# Editing a nanobody against an AA1-like domain-containing protein

The starting design is a 126-residue nanobody that lays its CDR3 loop along the strands and neighbouring loops of its target, an AA1-like domain-containing protein.

Target sequence: MPSHLNHLLLISITLLHITYASSPPTWTFTAYPLPSCASEPTISLNGTGEVECTETAQQMRSYRFSATTETATNWSYSVRLYDQKECLYLSMIHDERDGECQGVGFWSWNVFGFER

Starting nanobody: QVQLQESGGGLVQAGGSLRLSCAASGSTSLIKARGWYRQAPGKEREFVAGITSDGSTNYADSVKGRFTISRDNAKNTVYLQMNSLKPEDTAVYYCAVSGVDMTPVFLPLRGLYQYWGQGTQVTVSS

Predicted complex (target, then binder):
Amino acid sequence: MPSHLNHLLLISITLLHITYASSPPTWTFTAYPLPSCASEPTISLNGTGEVECTETAQQMRSYRFSATTETATNWSYSVRLYDQKECLYLSMIHDERDGECQGVGFWSWNVFGFER
Amino acid sequence: QVQLQESGGGLVQAGGSLRLSCAASGSTSLIKARGWYRQAPGKEREFVAGITSDGSTNYADSVKGRFTISRDNAKNTVYLQMNSLKPEDTAVYYCAVSGVDMTPVFLPLRGLYQYWGQGTQVTVSS
């Protein structure tokens, strides 16, 4: 085969490997009916992708959130916490203190993607 | 990205059976849970049945004992076997999938489902 065809094949293999190597970011969300993450959480989820408005069965008082970042795109996730059901009255947007317990009262939440 | 295609809907007499299928394509390795929702005219979309990646199932009370969710991982397909159909089961049935890990308990929280099919009509005549 001509040498330029070998270069095209190598480039194609390299581009394919780059696209296969990329994994989507993941996130973890725990929420607590007591302040200071003081009890067992009643919400404990992990996954990938955005989450549309989701209601809690009781008022939450604290939470923890963390997310990984996809290296190639700098894509990641965060969470919004709302004072009332139906994602009404935003109380907090997670502020990059991943894994730390944060105090906030909320009845609904969503997970959104963004570029860091 | 995940694409979902439902099939198997149609018209059936009360007491009859139908089997719905939902084939997934695209980034299917991200799927942690699969489920079925339905929407009757003038009503909100409601949960019907779901299955997690570990095989745990959950059903709405209105369908327990009559409907069975199952999956074929090699085909990236989830099924809903619907037996003893009633006119009240008439609805558009939607397949939905989630990238959220719901083990050990399936969570029928609509906000957790990121990808939805276009729906298949099921009509049960009396």

Residues are numbered sequentially along each chain, without an antibody numbering scheme. Every structure and binding outcome here is computed rather than measured.

The binder's G99, D101 and G111 form backbone-to-backbone hydrogen bonds with the target's T48, N46 and E52, respectively, and its Q114 hydrogen-bonds to the backbone of T48 and E50. Nonpolar side chains fill in around them: binder V100 rests on target W27 and L45, L112 on V51 and W109, and L109 on T54. From CDR1, L30 reaches the target's P24 and T48.

## F106Q+L112I

The first mutant replaces binder F106, which has no stable target contact, and L112, which lies against target V51 and W109. As long as F106Q+L112I is included, the binder is predicted to outbind the starting design.

Q106 grazes the target's S44 and L45, and I112 shifts onto L45. The binder's D101 also stops packing against N46. Exchanging an unengaged aromatic ring for a polar group may help, but this mutant cannot separate the edits. Both carry forward.

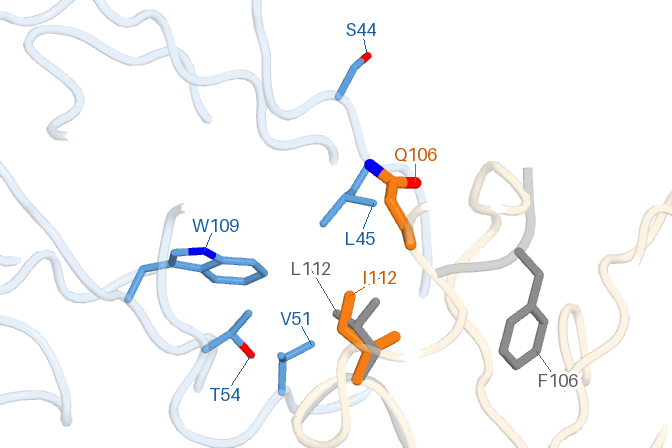
F106Q+L112I near target S44, L45, V51, T54 and W109, with old side chains in gray, new ones in orange and target residues in blue. Throughout, dashed lines are the polar contacts of just the one model drawn; the text goes by what most predictions agree on, which may be fewer bonds.

## Q114Y

Binder Q114 bonds to the target's backbone at T48 and E50 and leans on G49 and E50. When you put Q114Y into the binder, predicted affinity falls far below that of the best design so far.

No reliable bound arrangement emerges. Glutamine's amide can both donate and accept hydrogen bonds, and a bulky tyrosine probably cannot reproduce that geometry. Q114 stays.

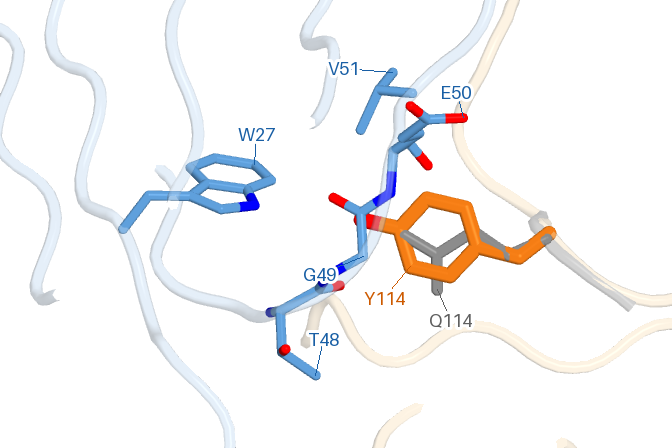
Q114Y laid onto the earlier design's pose, beside target W27 and T48 through V51.

## G99Y+D101H

Binder G99 and D101 hold target T48 and N46 through backbone bonds alone. In silico, the G99Y+D101H mutant's affinity improves over the best design so far.

Both bonds survive, and each new residue also packs against its partner, Y99 on T48 and H101 on N46, although Q114 loses its contact with target G49. The added surface could explain the gain, as could removing aspartate's negative charge. Neither edit earns the credit alone, and both are kept.

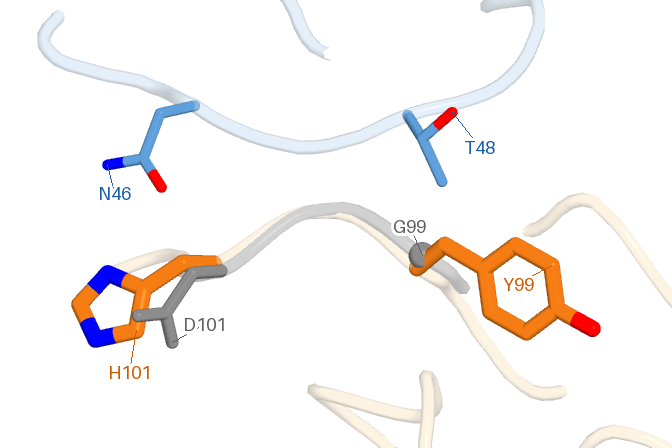
G99Y+D101H with target N46 and T48.

## H101K+Q114R

Binder H101 sits against target N46, while Q114 bonds to the backbone of T48 and E50. Per the model, H101K+Q114R probably impairs recognition of the target severely.

The complex is too uncertain to show new contacts. Two long, positively charged side chains may fit poorly here, though either could be responsible. The pair is dropped.

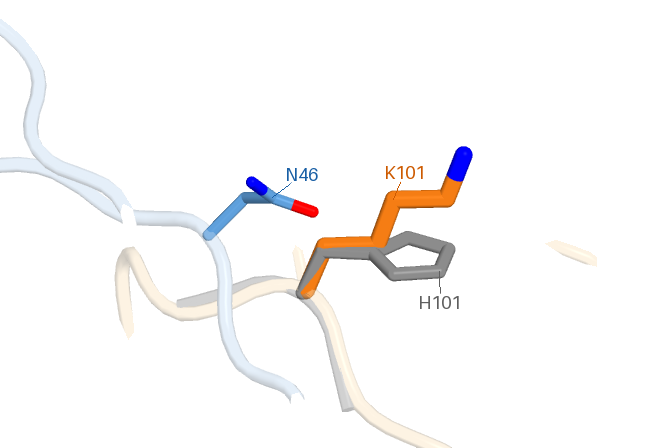
The H101K edit beside target N46.

## V100K

Binder V100 nestles against the target's W27 and L45. As long as V100K is included, the binder is expected to underperform the best design so far by a wide margin.

The nanobody finds no convincing placement. Tryptophan and leucine offer a greasy surface, where burying lysine's charge is likely to be costly. Valine remains.

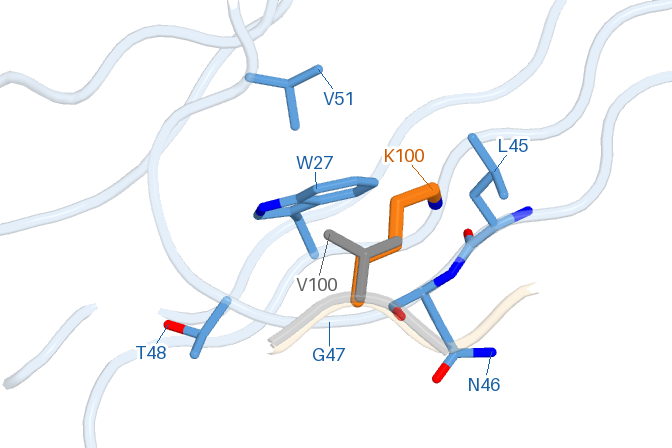
V100K laid onto the earlier design's pose, among target W27, L45 through T48, and V51.

## L30M

In CDR1, the binder's L30 now touches only target P24. When you put L30M into the binder, modelled affinity holds.

M30 meets the same proline, and binder I112 picks up a contact with target V51. One medium-sized nonpolar side chain apparently serves as well as the other, so L30 stays.

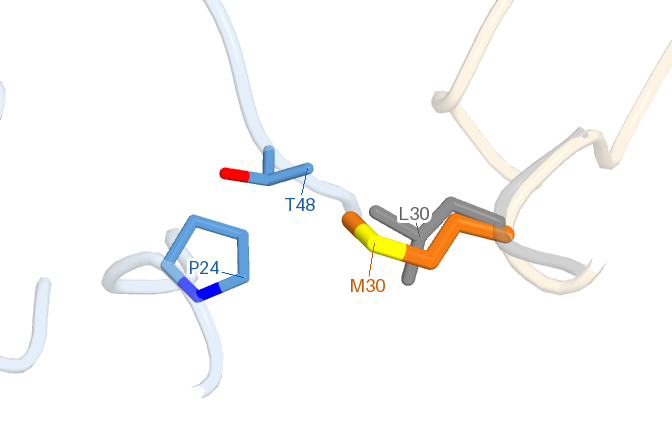
L30M near target P24 and T48.

## H101R

Binder H101 both packs against target N46 and pairs with its backbone. In silico, the H101R mutant's affinity declines sharply relative to the best design so far.

R101 keeps both interactions, and I112 even gains target V51, so the contacts do not explain the loss. Arginine's length or positive charge may be unwelcome. The edit is discarded.

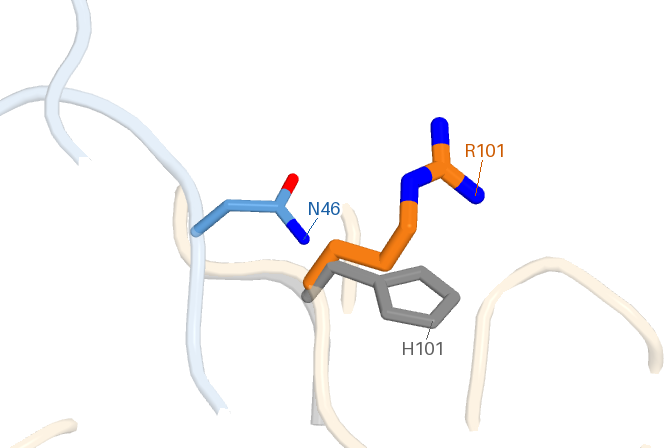
H101R beside target N46.

## H101S

The same histidine, lying against target N46, now becomes a small polar serine. Per the model, H101S probably leaves recognition of the target intact.

S101 preserves the backbone bond and the packing, while binder I112 trades target L45 for V51. This suggests that position 101 does not need a ring. With no clear gain, histidine is retained.

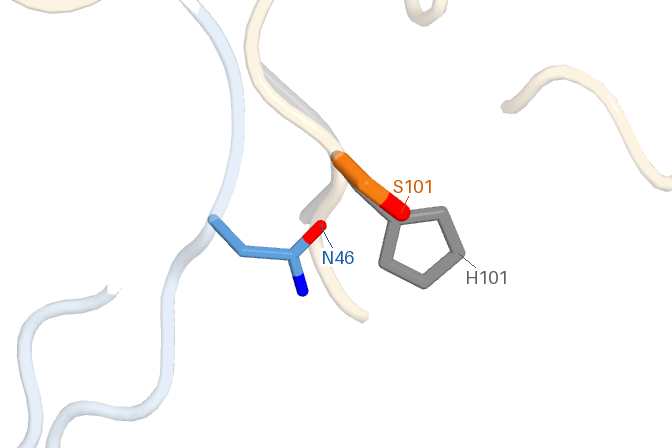
H101S beside target N46.

## V100Y+I112Y

Binder V100 and I112 both touch the target's L45, and V100 also meets W27. As long as V100Y+I112Y is included, the binder is predicted to fall far short of the best design so far.

There is no dependable structure to inspect. Two large rings aimed at the same patch may crowd it and pull the backbones apart, but their separate effects are unknown. Neither is kept.

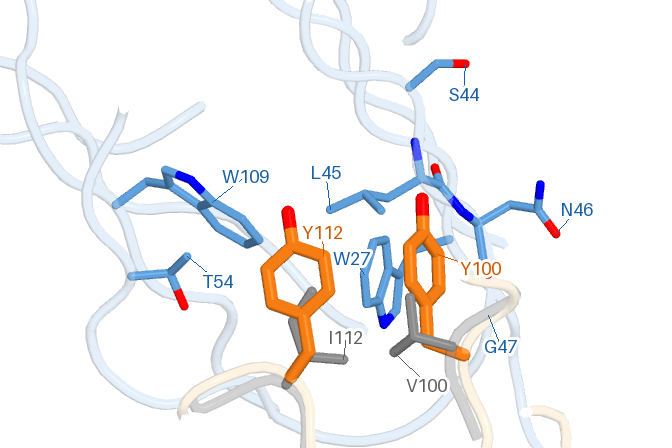
V100Y+I112Y laid onto the earlier design's pose, with target residues including W27, L45 and W109.

## H101L+Q114I

Here nonpolar side chains replace binder H101, next to target N46, and Q114, which bonds to T48 and E50. When you put H101L+Q114I into the binder, computed affinity drops steeply.

The binding geometry is unresolved. Isoleucine's side chain cannot form hydrogen bonds, a plausible cause, although leucine at 101 may contribute too. Both edits are set aside.

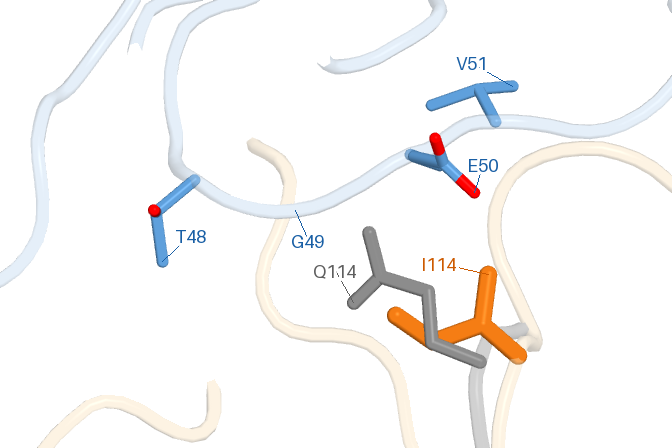
Q114I laid onto the earlier design's pose, beside target T48 through V51.

## G111M+I112P

Binder G111 pairs with the backbone of target E52, and I112 rests on L45. In silico, the G111M+I112P mutant's affinity is far below that of the best design so far.

M111 makes no lasting target contact, so the E52 bond is gone, and P112 touches V51 in place of L45. Glycine permits unusual backbone angles and proline restricts them, so either edit could bend the loop out of position. Neither carries forward.

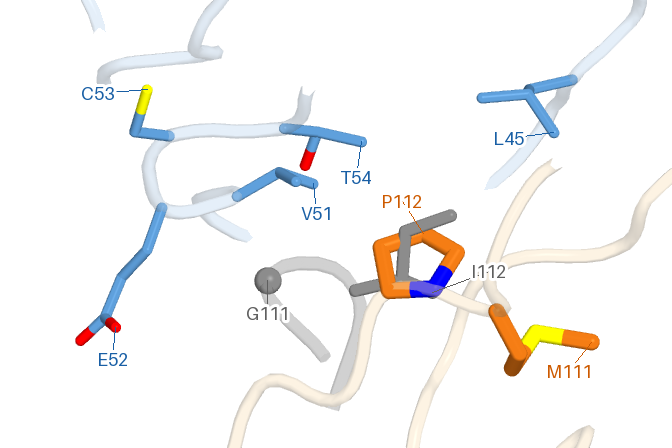
G111M+I112P with target L45 and V51 through T54.

## L30W+I112E

Binder L30 contacts target P24, and I112 contacts L45. Per the model, L30W+I112E probably does major harm to recognition of the target.

The nanobody cannot be placed with confidence. Glutamate's charge seems a poor match for a nonpolar patch, and tryptophan may be too large beside the proline. The pair is rejected without showing which matters more.

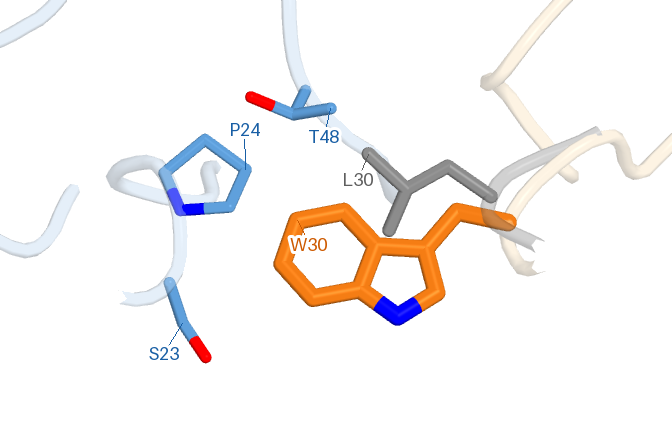
L30W laid onto the earlier design's pose, near target S23, P24 and T48.

## V100H+Q106S

Binder V100 covers target W27 and L45, and Q106 also leans on L45 at this stage. As long as V100H+Q106S is included, the binder is expected to trail far behind the best design so far.

No trustworthy contacts can be read. Polar histidine may suit valine's greasy site poorly, echoing lysine, though shortening Q106 could also matter. Both edits are dropped.

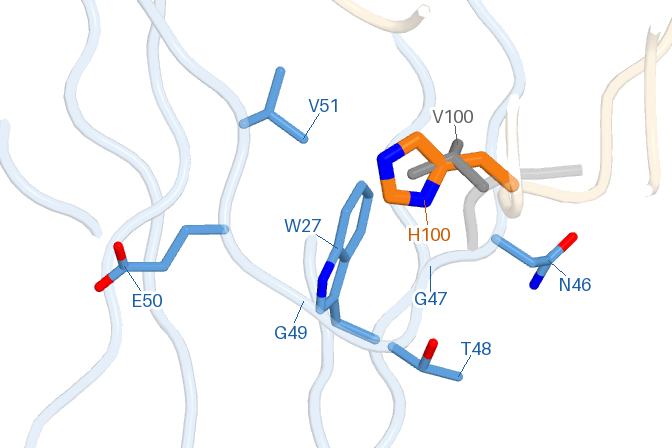
V100H with target W27 and N46 through V51.

## H101T+G111L

Binder H101 and G111 pair with the target's backbone at N46 and E52. When you put H101T+G111L into the binder, predicted affinity falls a long way.

The bound structure is again uncertain. Both mutants that replace G111 fare badly, hinting that the loop needs glycine there, but each carries another edit. Threonine's branching close to the backbone could also interfere. H101 and G111 stay.

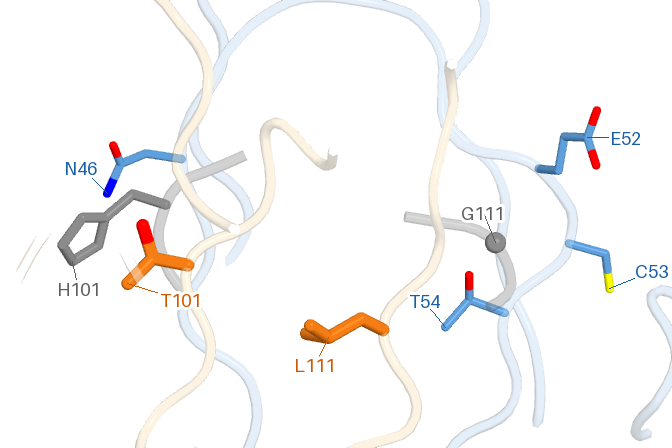
H101T+G111L laid onto the earlier design's pose, with target N46, E52, C53 and T54.

## I112L

Binder I112, which touches only target L45, returns to the original leucine. In silico, the I112L mutant's affinity improves over the best design so far.

L112 spans the target's L45, V51 and W109. Leucine has the same atoms as isoleucine but branches farther from the backbone, which probably lets it cover the patch more fully. The edit is kept. It also suggests that F106Q drove the first mutant's gain, although the surrounding sequence has since changed.

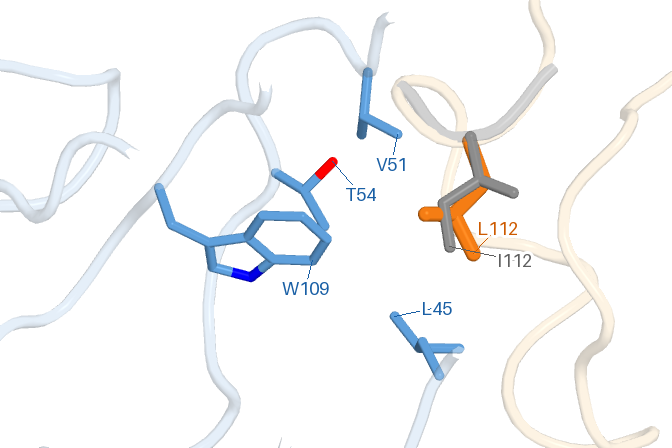
I112L with target L45, V51, T54 and W109.

## Y99W

Binder Y99 lies against target T48 and bonds to its backbone. Per the model, Y99W probably leaves recognition of the target about the same.

W99 makes both interactions, so the larger ring appears to add nothing that tyrosine lacks. Y99 remains.

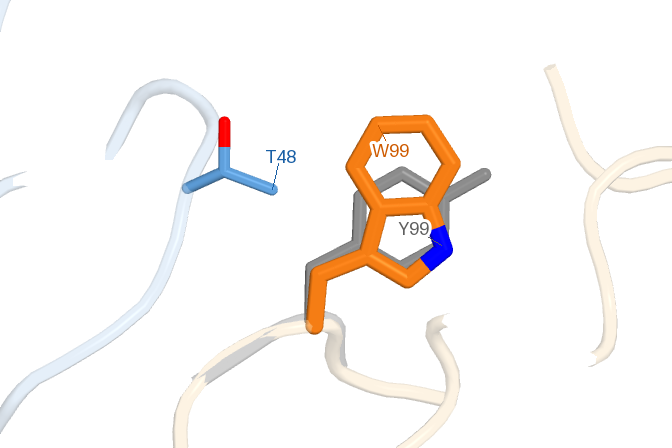
Y99W beside target T48.

## What this target wants from a binder

The best design overall carries G99Y+D101H+F106Q, with leucine restored at 112. It is predicted to bind far better than the start, through a confidently modelled interface.

Final nanobody: QVQLQESGGGLVQAGGSLRLSCAASGSTSLIKARGWYRQAPGKEREFVAGITSDGSTNYADSVKGRFTISRDNAKNTVYLQMNSLKPEDTAVYYCAVSYVHMTPVQLPLRGLYQYWGQGTQVTVSS

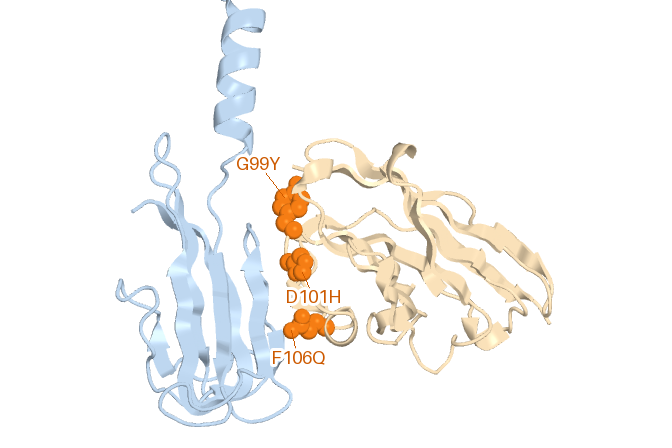
The final complex, with the target in pale blue, the binder in pale orange and side chains that differ from the start as orange spheres.

The predictions favor a CDR3 whose backbone pairs with target T48, N46 and E52 through positions 99, 101 and 111, with glutamine at 114 bonding to the backbone of T48 and E50. They also favor modestly sized nonpolar anchors: valine at 100 against target W27 and L45, and leucine at 112 across L45, V51 and W109. Binder L109 adds a contact with T54 but is never varied.

Other binder positions allow some choice: tyrosine or tryptophan at 99, histidine or serine at 101, and leucine or methionine at 30. Glutamine seems preferable to phenylalanine at 106, though it is not among the final design's steady contacts.

The clearest things to avoid are lysine at 100, arginine at 101 and tyrosine at 114. Less directly, the paired edits caution against replacing G111, putting rings at 100, or putting charge, proline or extra bulk at 112.